# Reading a minibinder's interface with GMP synthase

The target is GMP synthase, an enzyme of guanine nucleotide biosynthesis. The site combines loops bearing histidine, proline, tyrosine and acidic residues with neighboring strands and a partly nonpolar helix face.

Target sequence: MQQPSETPGFQSRCRTFRRKKPTIPPPPPESHAMPEQSTSLNLIQHHPAEGPGAIDDWAESRGLTLKVFRADLGQLPPAGAAPVIILGGPYEASAGPQWLAEERKWLAASIAQGAPVFAICLGAQLLALSLGGNVRRMARTETGWTTVTFADGRALNVLEWHEDAIDLPPDARLLASSVQCEQQMYAVSSTRVGLQFHPEWNAESVALLNAHFGEESPLPRDQNDNAAYRLVFDWLQATLDEWHAATPRA

Starting 70-residue minibinder: MPRRIRPEDDTPEGLRRHYESFIAYIDRMVEELDLTPEELAEYERGRSQPNAEEAAYLAYDVVLRKLKRR

Computed backbone of the complex, before any changes:
């Protein structure tokens, strides 16, 4: 069930919107002087075809070094309060191989220690499960360029490829929906955010996925998509900026 | 992304088959890319790793960097 609400979410860079409100609720003001933000940021990858994508470009332009941990190779950072971005992958969030079970355990421990999380697709499903939500199979796979509508009515065309939907954790705020899938983006706090769609998939990401999956891939092959990718990238950068700014110093 | 590795296939053998198939796909892409000698040497080193998952990551990294330059 979705309720439109007045929410101080992320700023959207979609060209159909005036930028009025952040998409993610801002954190409360700090009462003490803050140390400098860390120049590195942890990122969890689950499959070679689903790497950081456009998040690399964002991090580079902000002078951040992404520390990539390949969970499918058994790599995870220490459990703790450090911020983390969690990518997608071709796995069932509540089951799957032993390394994914270890990742769920690591995520629960990190959340208990206050870790900020920005989570995409499988990552968003893992985050929802760890916070008391659920994951269920949809009647139909959602694929390709799809319109998501944010809680303030703004719209953005994003890439989708998923067959499961998220039942939100308690106290989560629904931030975006599509016609086919109500729970497209949610926040539990300013620092714990999940999205079902793939703003990180740039043209190079999609080319590789299409090459790997061939005719089974529903992803676009149109060379005229550059404007769509730029709009999503603008949104992603603003959104990651808001999430990262809300994180405590490492 | 939809599940391409079913729970019943998440054994070491099933994962190995998945990644070997993925590497074969990448090999075909590489034949069509105009890799420099340095890029090709990096690709061949990665591809030759005995662990199929590591091989896929190393080979994929070369291809993705090449695609970004276009």
């Amino acid at each position: 069930m979705q309720q439109p609400s007045e929410t101080p979410g992320f700023q959207s860079r979609c060209r159909t919107f005036r930028r009025k409100k952040p998409t993610i609720p801002p954190p409360p003001p700090e009462s003490h002087a803050m140390p400098e933000q860390s120049t590195s940021l942890n990122l969890i990858q689950h499959h070679p075809a689903e790497g950081p994508g456009a998040i690399d470009d964002w991090a580079e332009s902000r002078g951040l070094t992404l520390k990539v941990f390949r969970a499918d190779l058994g790599q995870l950072p220490p459990a703790g309060a450090a911020p983390v971005i969690i990518l997608g992958g071709p796995y069932e969030a509540s089951a799957g191989p032993q390394w994914l079970a270890e990742e769920r355990k690591w995520l629960a421990a990190s959340i208990a220690q206050g870790a900020p999380v920005f989570a995409i697709c499988l990552g968003a499903q893992l985050l929802a499960l760890s916070l008391g939500g659920n994951v269920r199979r949809m009647a139909r796979t959602e694929t390709g360029w799809t319109t998501v509508t944010f809680a303030d009515g703004r719209a953005l065309n994003v890439l989708e490829w998923h067959e499961d939907a998220i039942d939100l954790p308690p106290d989560a705020r629904l931030l975006a929906s599509s016609v086919q899938c109500e729970q497209q983006m949610y926040a539990v706090s300013s620092t714990r955010v999940g999205l079902q769609f793939h703003p990180e998939w740039n043209a190079e990401s999609v080319a590789l996925l299409n090459a790997h999956f061939g005719e089974e891939s529903p992803l676009p092959r149109d060379q005229n998509d550059n404007a769509a990718y730029r709009l999503v990238f603008d949104w992603l950068q603003a959104t990651l900026d808001e999430w990262h700014a809300a994180t405590p110093r490492a | 992304m939809p599940r391409r590795i079913r729970p019943e296939d998440d054994t070491p053998e099933g994962l190995r088959r998945h990644y070997e198939s993925f590497i074969a796909y990448i090999d075909r892409m590489v034949e069509e890319l105009d890799l420099t000698p340095e890029e090709l040497a990096e690709y061949e080193r990665g591809r030759s790793q005995p662990n199929a998952e590591e091989a896929a990551y190393l080979a994929y990294d070369v291809v993705l960097r090449k695609l970004k330059r276009r």

Nothing here is measured in a laboratory: structures and effects on binding are all computed predictions. Each round tests swaps in the binder against the incumbent, the best design so far.

## Round 1: F22W/Y57E

Problem: Binder F22 rests against target H47, P48, A49 and H212. Binder Y57 contacts target Q45, P48, R70 and L73 and hydrogen-bonds to D72 and the H47 backbone. Does F22W/Y57E improve binding?

Solution: No, predicted binding is far worse, with no reliable pose. Either the bulkier tryptophan or the lost tyrosine ring could be responsible.

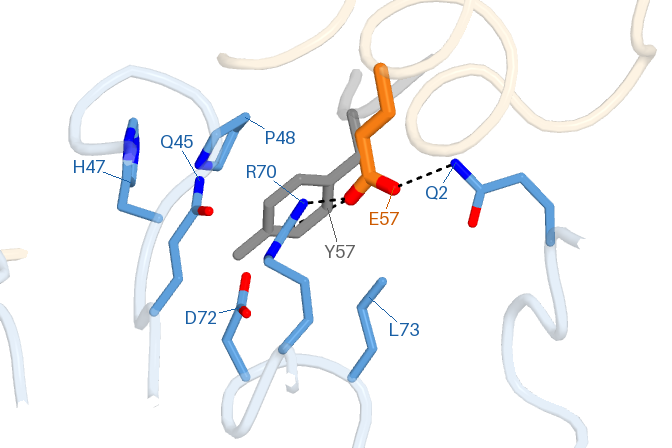
Y57E near target H47, P48, R70 and D72, with the old side chain gray, the new one orange and target residues blue. Here and below, any dashes link polar atoms that lie close in one sampled model; the text goes by what most predictions agree on, which may be fewer bonds.

## Round 2: F22W

Problem: Binder F22 lies between the target's H47 loop and H212. What does F22W alone do to affinity?

Solution: It sharply lowers predicted affinity, and the binder's placement becomes uncertain. The space probably fits a phenyl ring but not the larger indole.

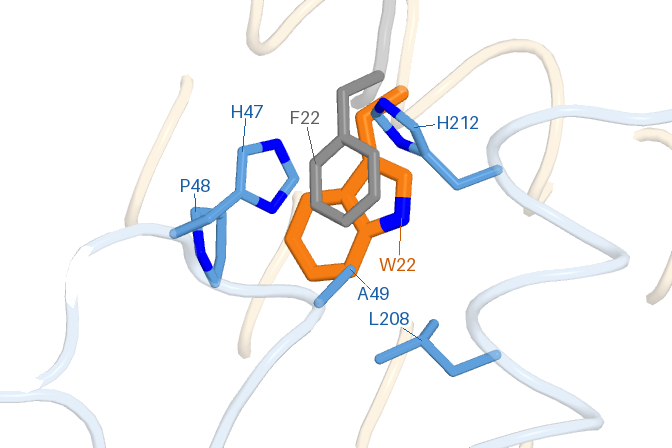
F22W beside target H47, P48, A49 and H212.

## Round 3: H18Q/Y57N

Problem: Binder H18 hydrogen-bonds to target H47, while binder Y57 spans the target's H47 and D72 loops. Would H18Q/Y57N compromise the hold?

Solution: Yes, severely, in the prediction. No dependable pose emerges. Amides can hydrogen-bond but may lack the shape these rings supply; neither swap can be blamed alone.

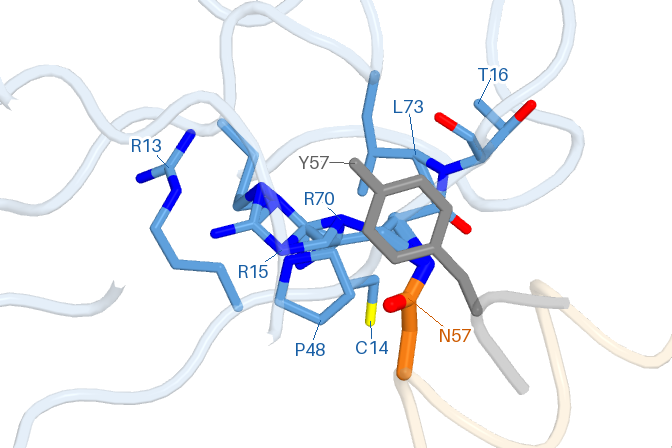
Y57N with target P48, R70 and L73.

## Round 4: K68R

Problem: Binder K68, in helix 3, forms a salt bridge with target D56 and touches E204. Does K68R improve binding?

Solution: No, it is predicted to be roughly neutral, so the incumbent stays. Arginine still touches target E204 and pairs with D57, apparently trading one salt bridge for another.

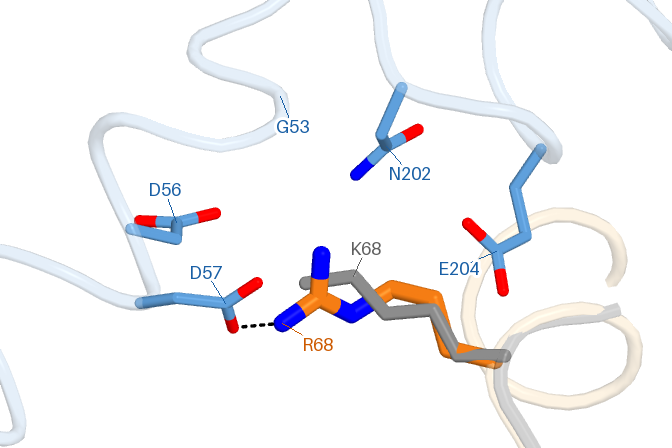
K68R near target D56, D57 and E204.

## Round 5: H18Y

Problem: Binder H18 reaches from helix 1 to hydrogen-bond with target H47. What does H18Y do to affinity?

Solution: Computed affinity falls steeply, leaving no trustworthy pose. Tyrosine is probably too long to reproduce histidine's hydrogen bond.

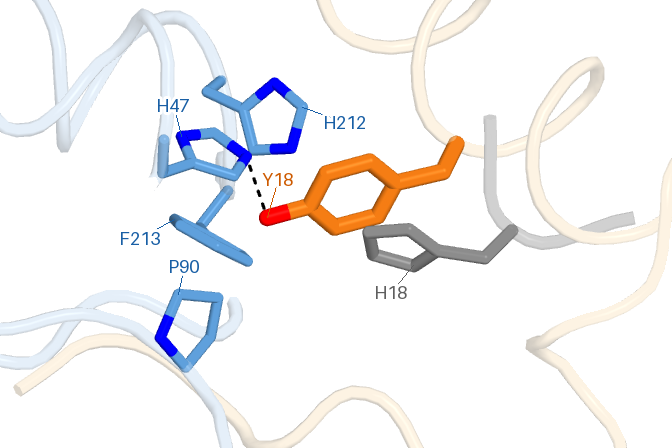
H18Y among target H47, P90, H212 and F213.

## Round 6: Y19L

Problem: Binder Y19, in helix 1, lies against target H47 and P48 and hydrogen-bonds to D72. Would Y19L compromise the hold?

Solution: Yes, the modelled hold is far weaker and the pose unresolved. Leucine offers neither a flat ring nor a hydroxyl, and either loss may matter.

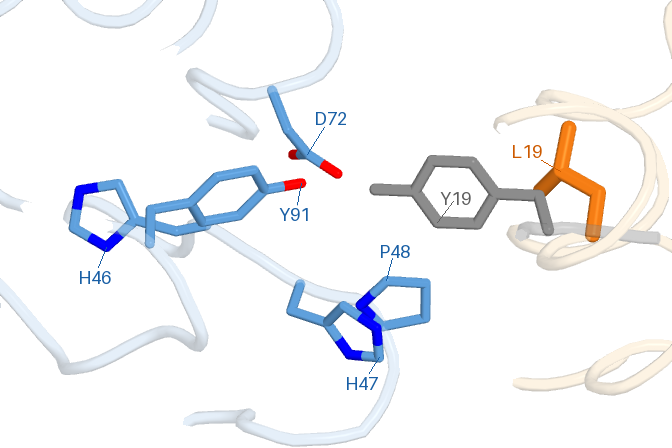
Y19L beside target H47, P48 and D72.

## Round 7: E54N/D61M

Problem: In helix 3, binder E54 grazes target L73, and binder D61 forms a salt bridge with target R70. Does E54N/D61M improve binding?

Solution: No, predicted binding is much worse, without a convincing pose. Losing the charge opposite R70 is a plausible cause, though the swaps are not tested separately.

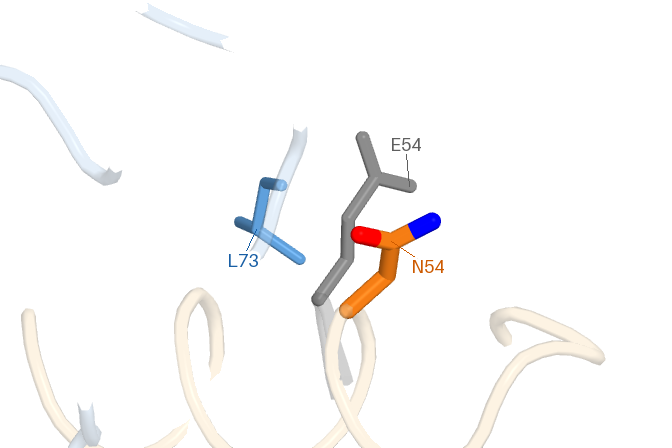
E54N near target L73.

## Round 8: P2A

Problem: P2, in the binder's N-terminal loop, leans on target W161. What does P2A do to affinity?

Solution: It raises predicted affinity, making this the incumbent. Alanine keeps the W161 contact. Binder I5 gains target P90, and binder D10 hydrogen-bonds to the target's G96 backbone, although binder M1 loses its backbone bond to W161 and its contact with target L209. Removing proline's constraint may let the loop settle better.

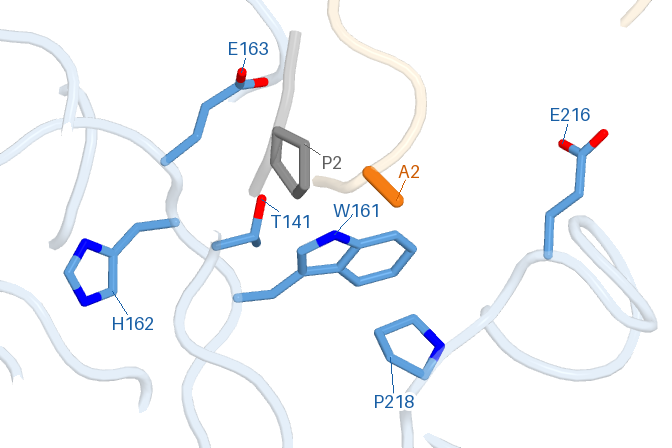
P2A beside target W161, H162 and E163.

## Round 9: M1W/F22W

Problem: Binder M1 touches target E50, P90 and F213, while binder F22 sits between the target's H47 loop and H212. Would M1W/F22W compromise the hold?

Solution: Yes, a far weaker hold is expected, and no pose is credible. F22W is already damaging alone, so this says little about M1W.

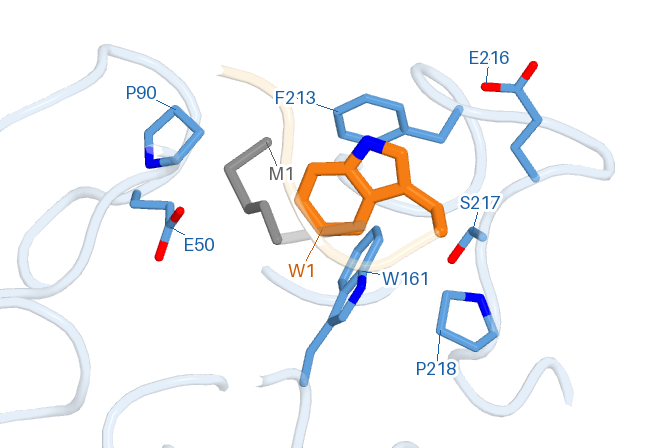
M1W laid onto the earlier design's pose, near target E50, P90, W161 and F213.

## Round 10: I26L/E53A

Problem: Binder I26, in helix 1, has no consistent target contact. Binder E53, in helix 3, rests on target L73. Does I26L/E53A improve binding?

Solution: Yes, predicted binding improves greatly, and both swaps join the incumbent. L26 only brushes target L208, as A53 does target L73. Elsewhere, binder M1 regains its backbone bond to target W161, binder R6 pairs with target E163, and binder P7 meets target E92, while binder Y19 loses target H47. The swaps' own faint contacts do not explain the gain, and neither can take sole credit.

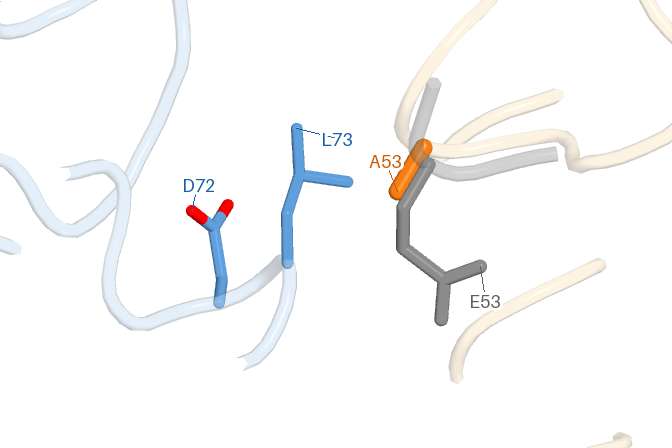
E53A near target D72 and L73.

## Round 11: D10T/Y60L

Problem: Binder loop residue D10 touches target G96 and P97, hydrogen-bonding to the G96 backbone. Binder Y60, in helix 3, covers target P48, A49 and L208. What does D10T/Y60L do to affinity?

Solution: Nothing meaningful; predicted affinity holds steady and the incumbent remains. T10 trades the hydrogen bond for contact with target Y91, while L60 loses target A49. A gain and a loss may be cancelling.

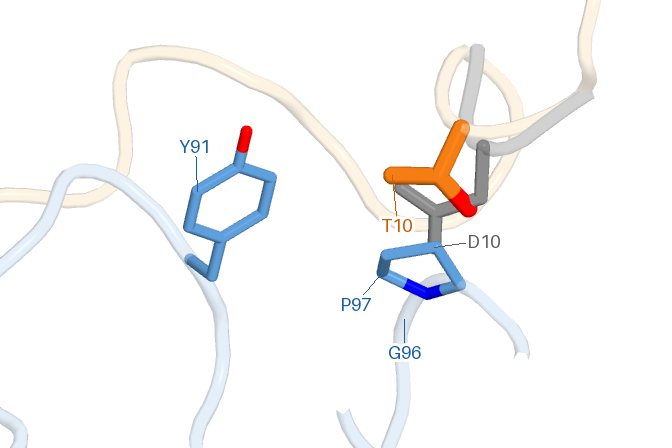
D10T beside target Y91, G96 and P97.

## Round 12: M1A

Problem: Binder M1 now contacts target E50, P90, L209 and F213 and shares a backbone hydrogen bond with W161. Would M1A compromise the hold?

Solution: Unlikely; the modelled hold stays about the same, and the swap is not kept. Alanine gives up those contacts, but its backbone bonds to target H198. The terminus seems able to rearrange.

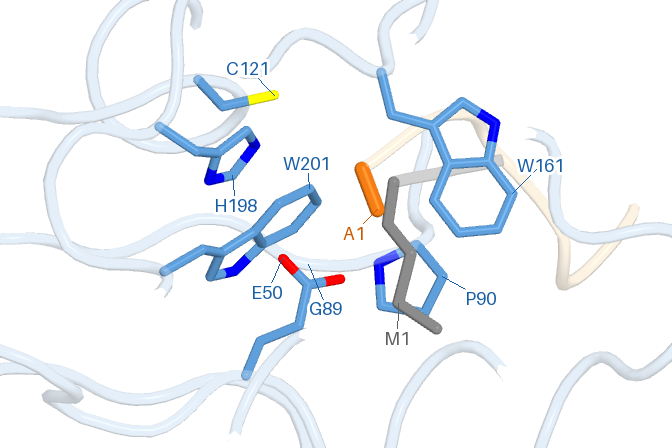
M1A among target E50, P90, W161 and H198.

## Round 13: D10T

Problem: Binder D10 still lies on target G96 and P97, bonded to the G96 backbone. Does D10T alone improve binding?

Solution: Yes, predicted binding improves, and this becomes the incumbent. Threonine loses the hydrogen bond but keeps both neighbors and adds target Y91, while binder P7 gains target A95. A neutral, methyl-bearing side chain probably suits this uncharged patch. The result also suggests that Y60L offsets the benefit in round 11.

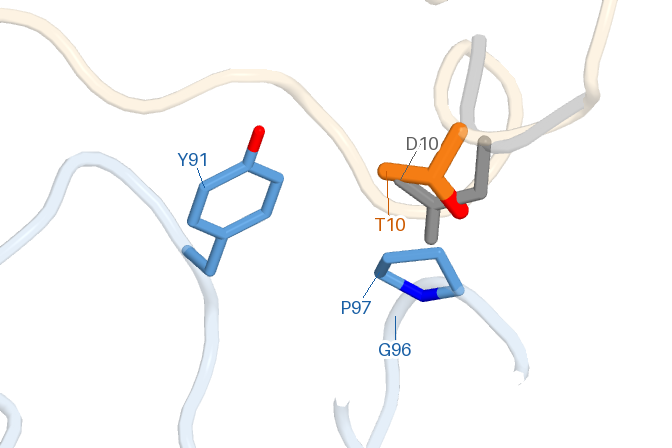
D10T against target Y91, G96 and P97.

## Round 14: L15M

Problem: Binder L15, in helix 1, nestles against target Y91 and P97. What does L15M do to affinity?

Solution: Computed affinity hardly moves, so leucine stays. Methionine keeps target Y91 but loses P97. Binder T10 also loses Y91, and binder R4 its salt bridge with target E92. A long nonpolar side chain reaching Y91 may be enough.

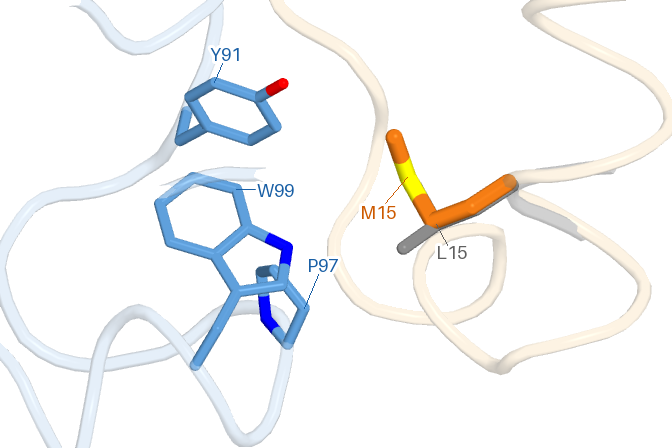
L15M near target Y91, P97 and W99.

## Round 15: L15V

Problem: Binder L15 bridges target Y91 and P97. Would L15V compromise the hold?

Solution: Yes, the predicted hold weakens. Valine only skims target P97, and both it and binder T10 lose Y91, although binder Y19 gains a hydrogen bond there. Unlike leucine and methionine, valine appears too short.

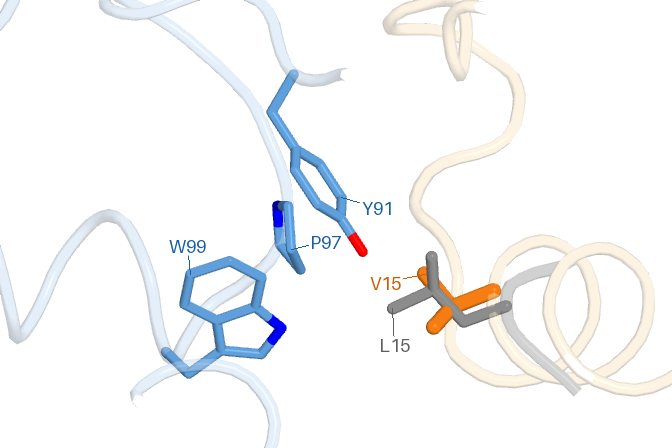
L15V near target Y91, P97 and W99.

## Round 16: Y57E/L67W

Problem: In helix 3, binder Y57 hydrogen-bonds to the target's H47 and D72 loops, and binder L67 touches target L208. Does Y57E/L67W improve binding?

Solution: No, it makes predicted binding far worse. E57 retains only target R70, forming a salt bridge as binder D61 loses its own. W67 contacts target A207 and L208. Losing tyrosine's broad footprint is the likelier cause, though it is not isolated.

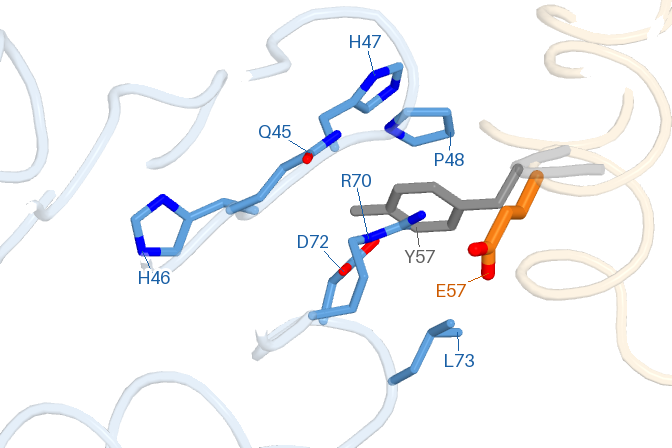
Y57E among target Q45, H47, P48, R70, D72 and L73.

## Round 17: L67I

Problem: Binder L67 rests on target L208. What does L67I do to affinity?

Solution: Predicted affinity is essentially unchanged, and the incumbent stands. Isoleucine keeps target L208 and adds E204, suggesting that either branched shape fits.

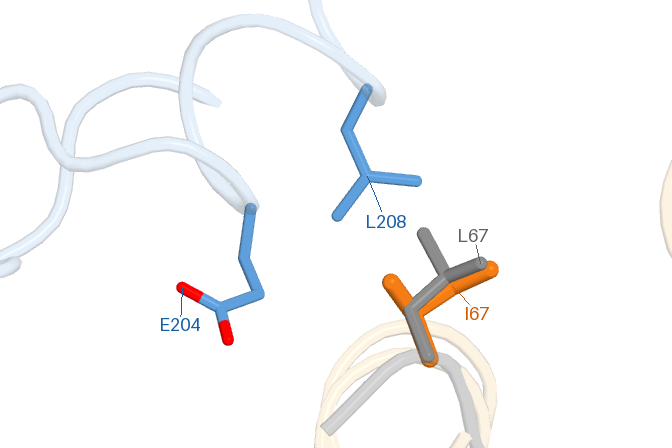
L67I beside target E204 and L208.

## What the target wants

The best design carries P2A/D10T/I26L/E53A and is predicted to bind far better than the start.

Final sequence: MARRIRPEDTTPEGLRRHYESFIAYLDRMVEELDLTPEELAEYERGRSQPNAAEAAYLAYDVVLRKLKRR

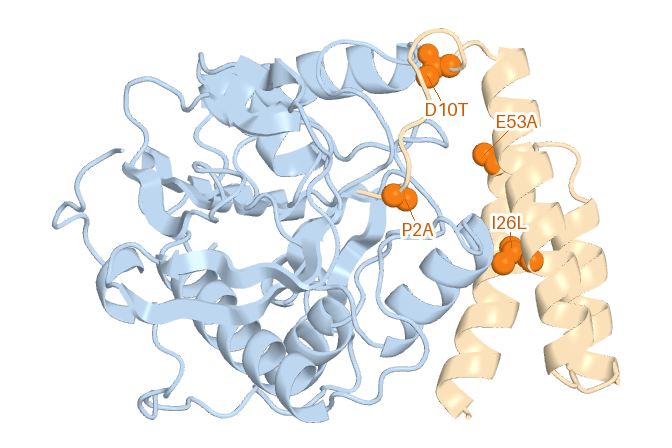
The whole final complex, with the target pale blue, the binder pale orange and side chains that differ from the start as orange spheres.

The predictions favor a closely fitted set of rings around target H47 and P48: histidine at binder position 18, phenylalanine at 22, and tyrosines at 19 and 57 that hydrogen-bond to target D72. They also favor keeping binder Y60 over target P48 and A49, and binder D61 opposite target R70. The evidence for positions 57, 60 and 61 comes from paired swaps.

Near target Y91 and P97, the predictions prefer threonine at binder position 10 and leucine or methionine at 15. Alanine is favored over proline at binder position 2, as is leucine at 26 together with alanine at 53. Positions 1, 67 and 68 tolerate alanine, isoleucine and arginine, respectively.

On the binder, the predictions argue against larger rings at 18 or 22, leucine at 19, valine at 15, and giving up the tyrosine at 57 or the charge at 61.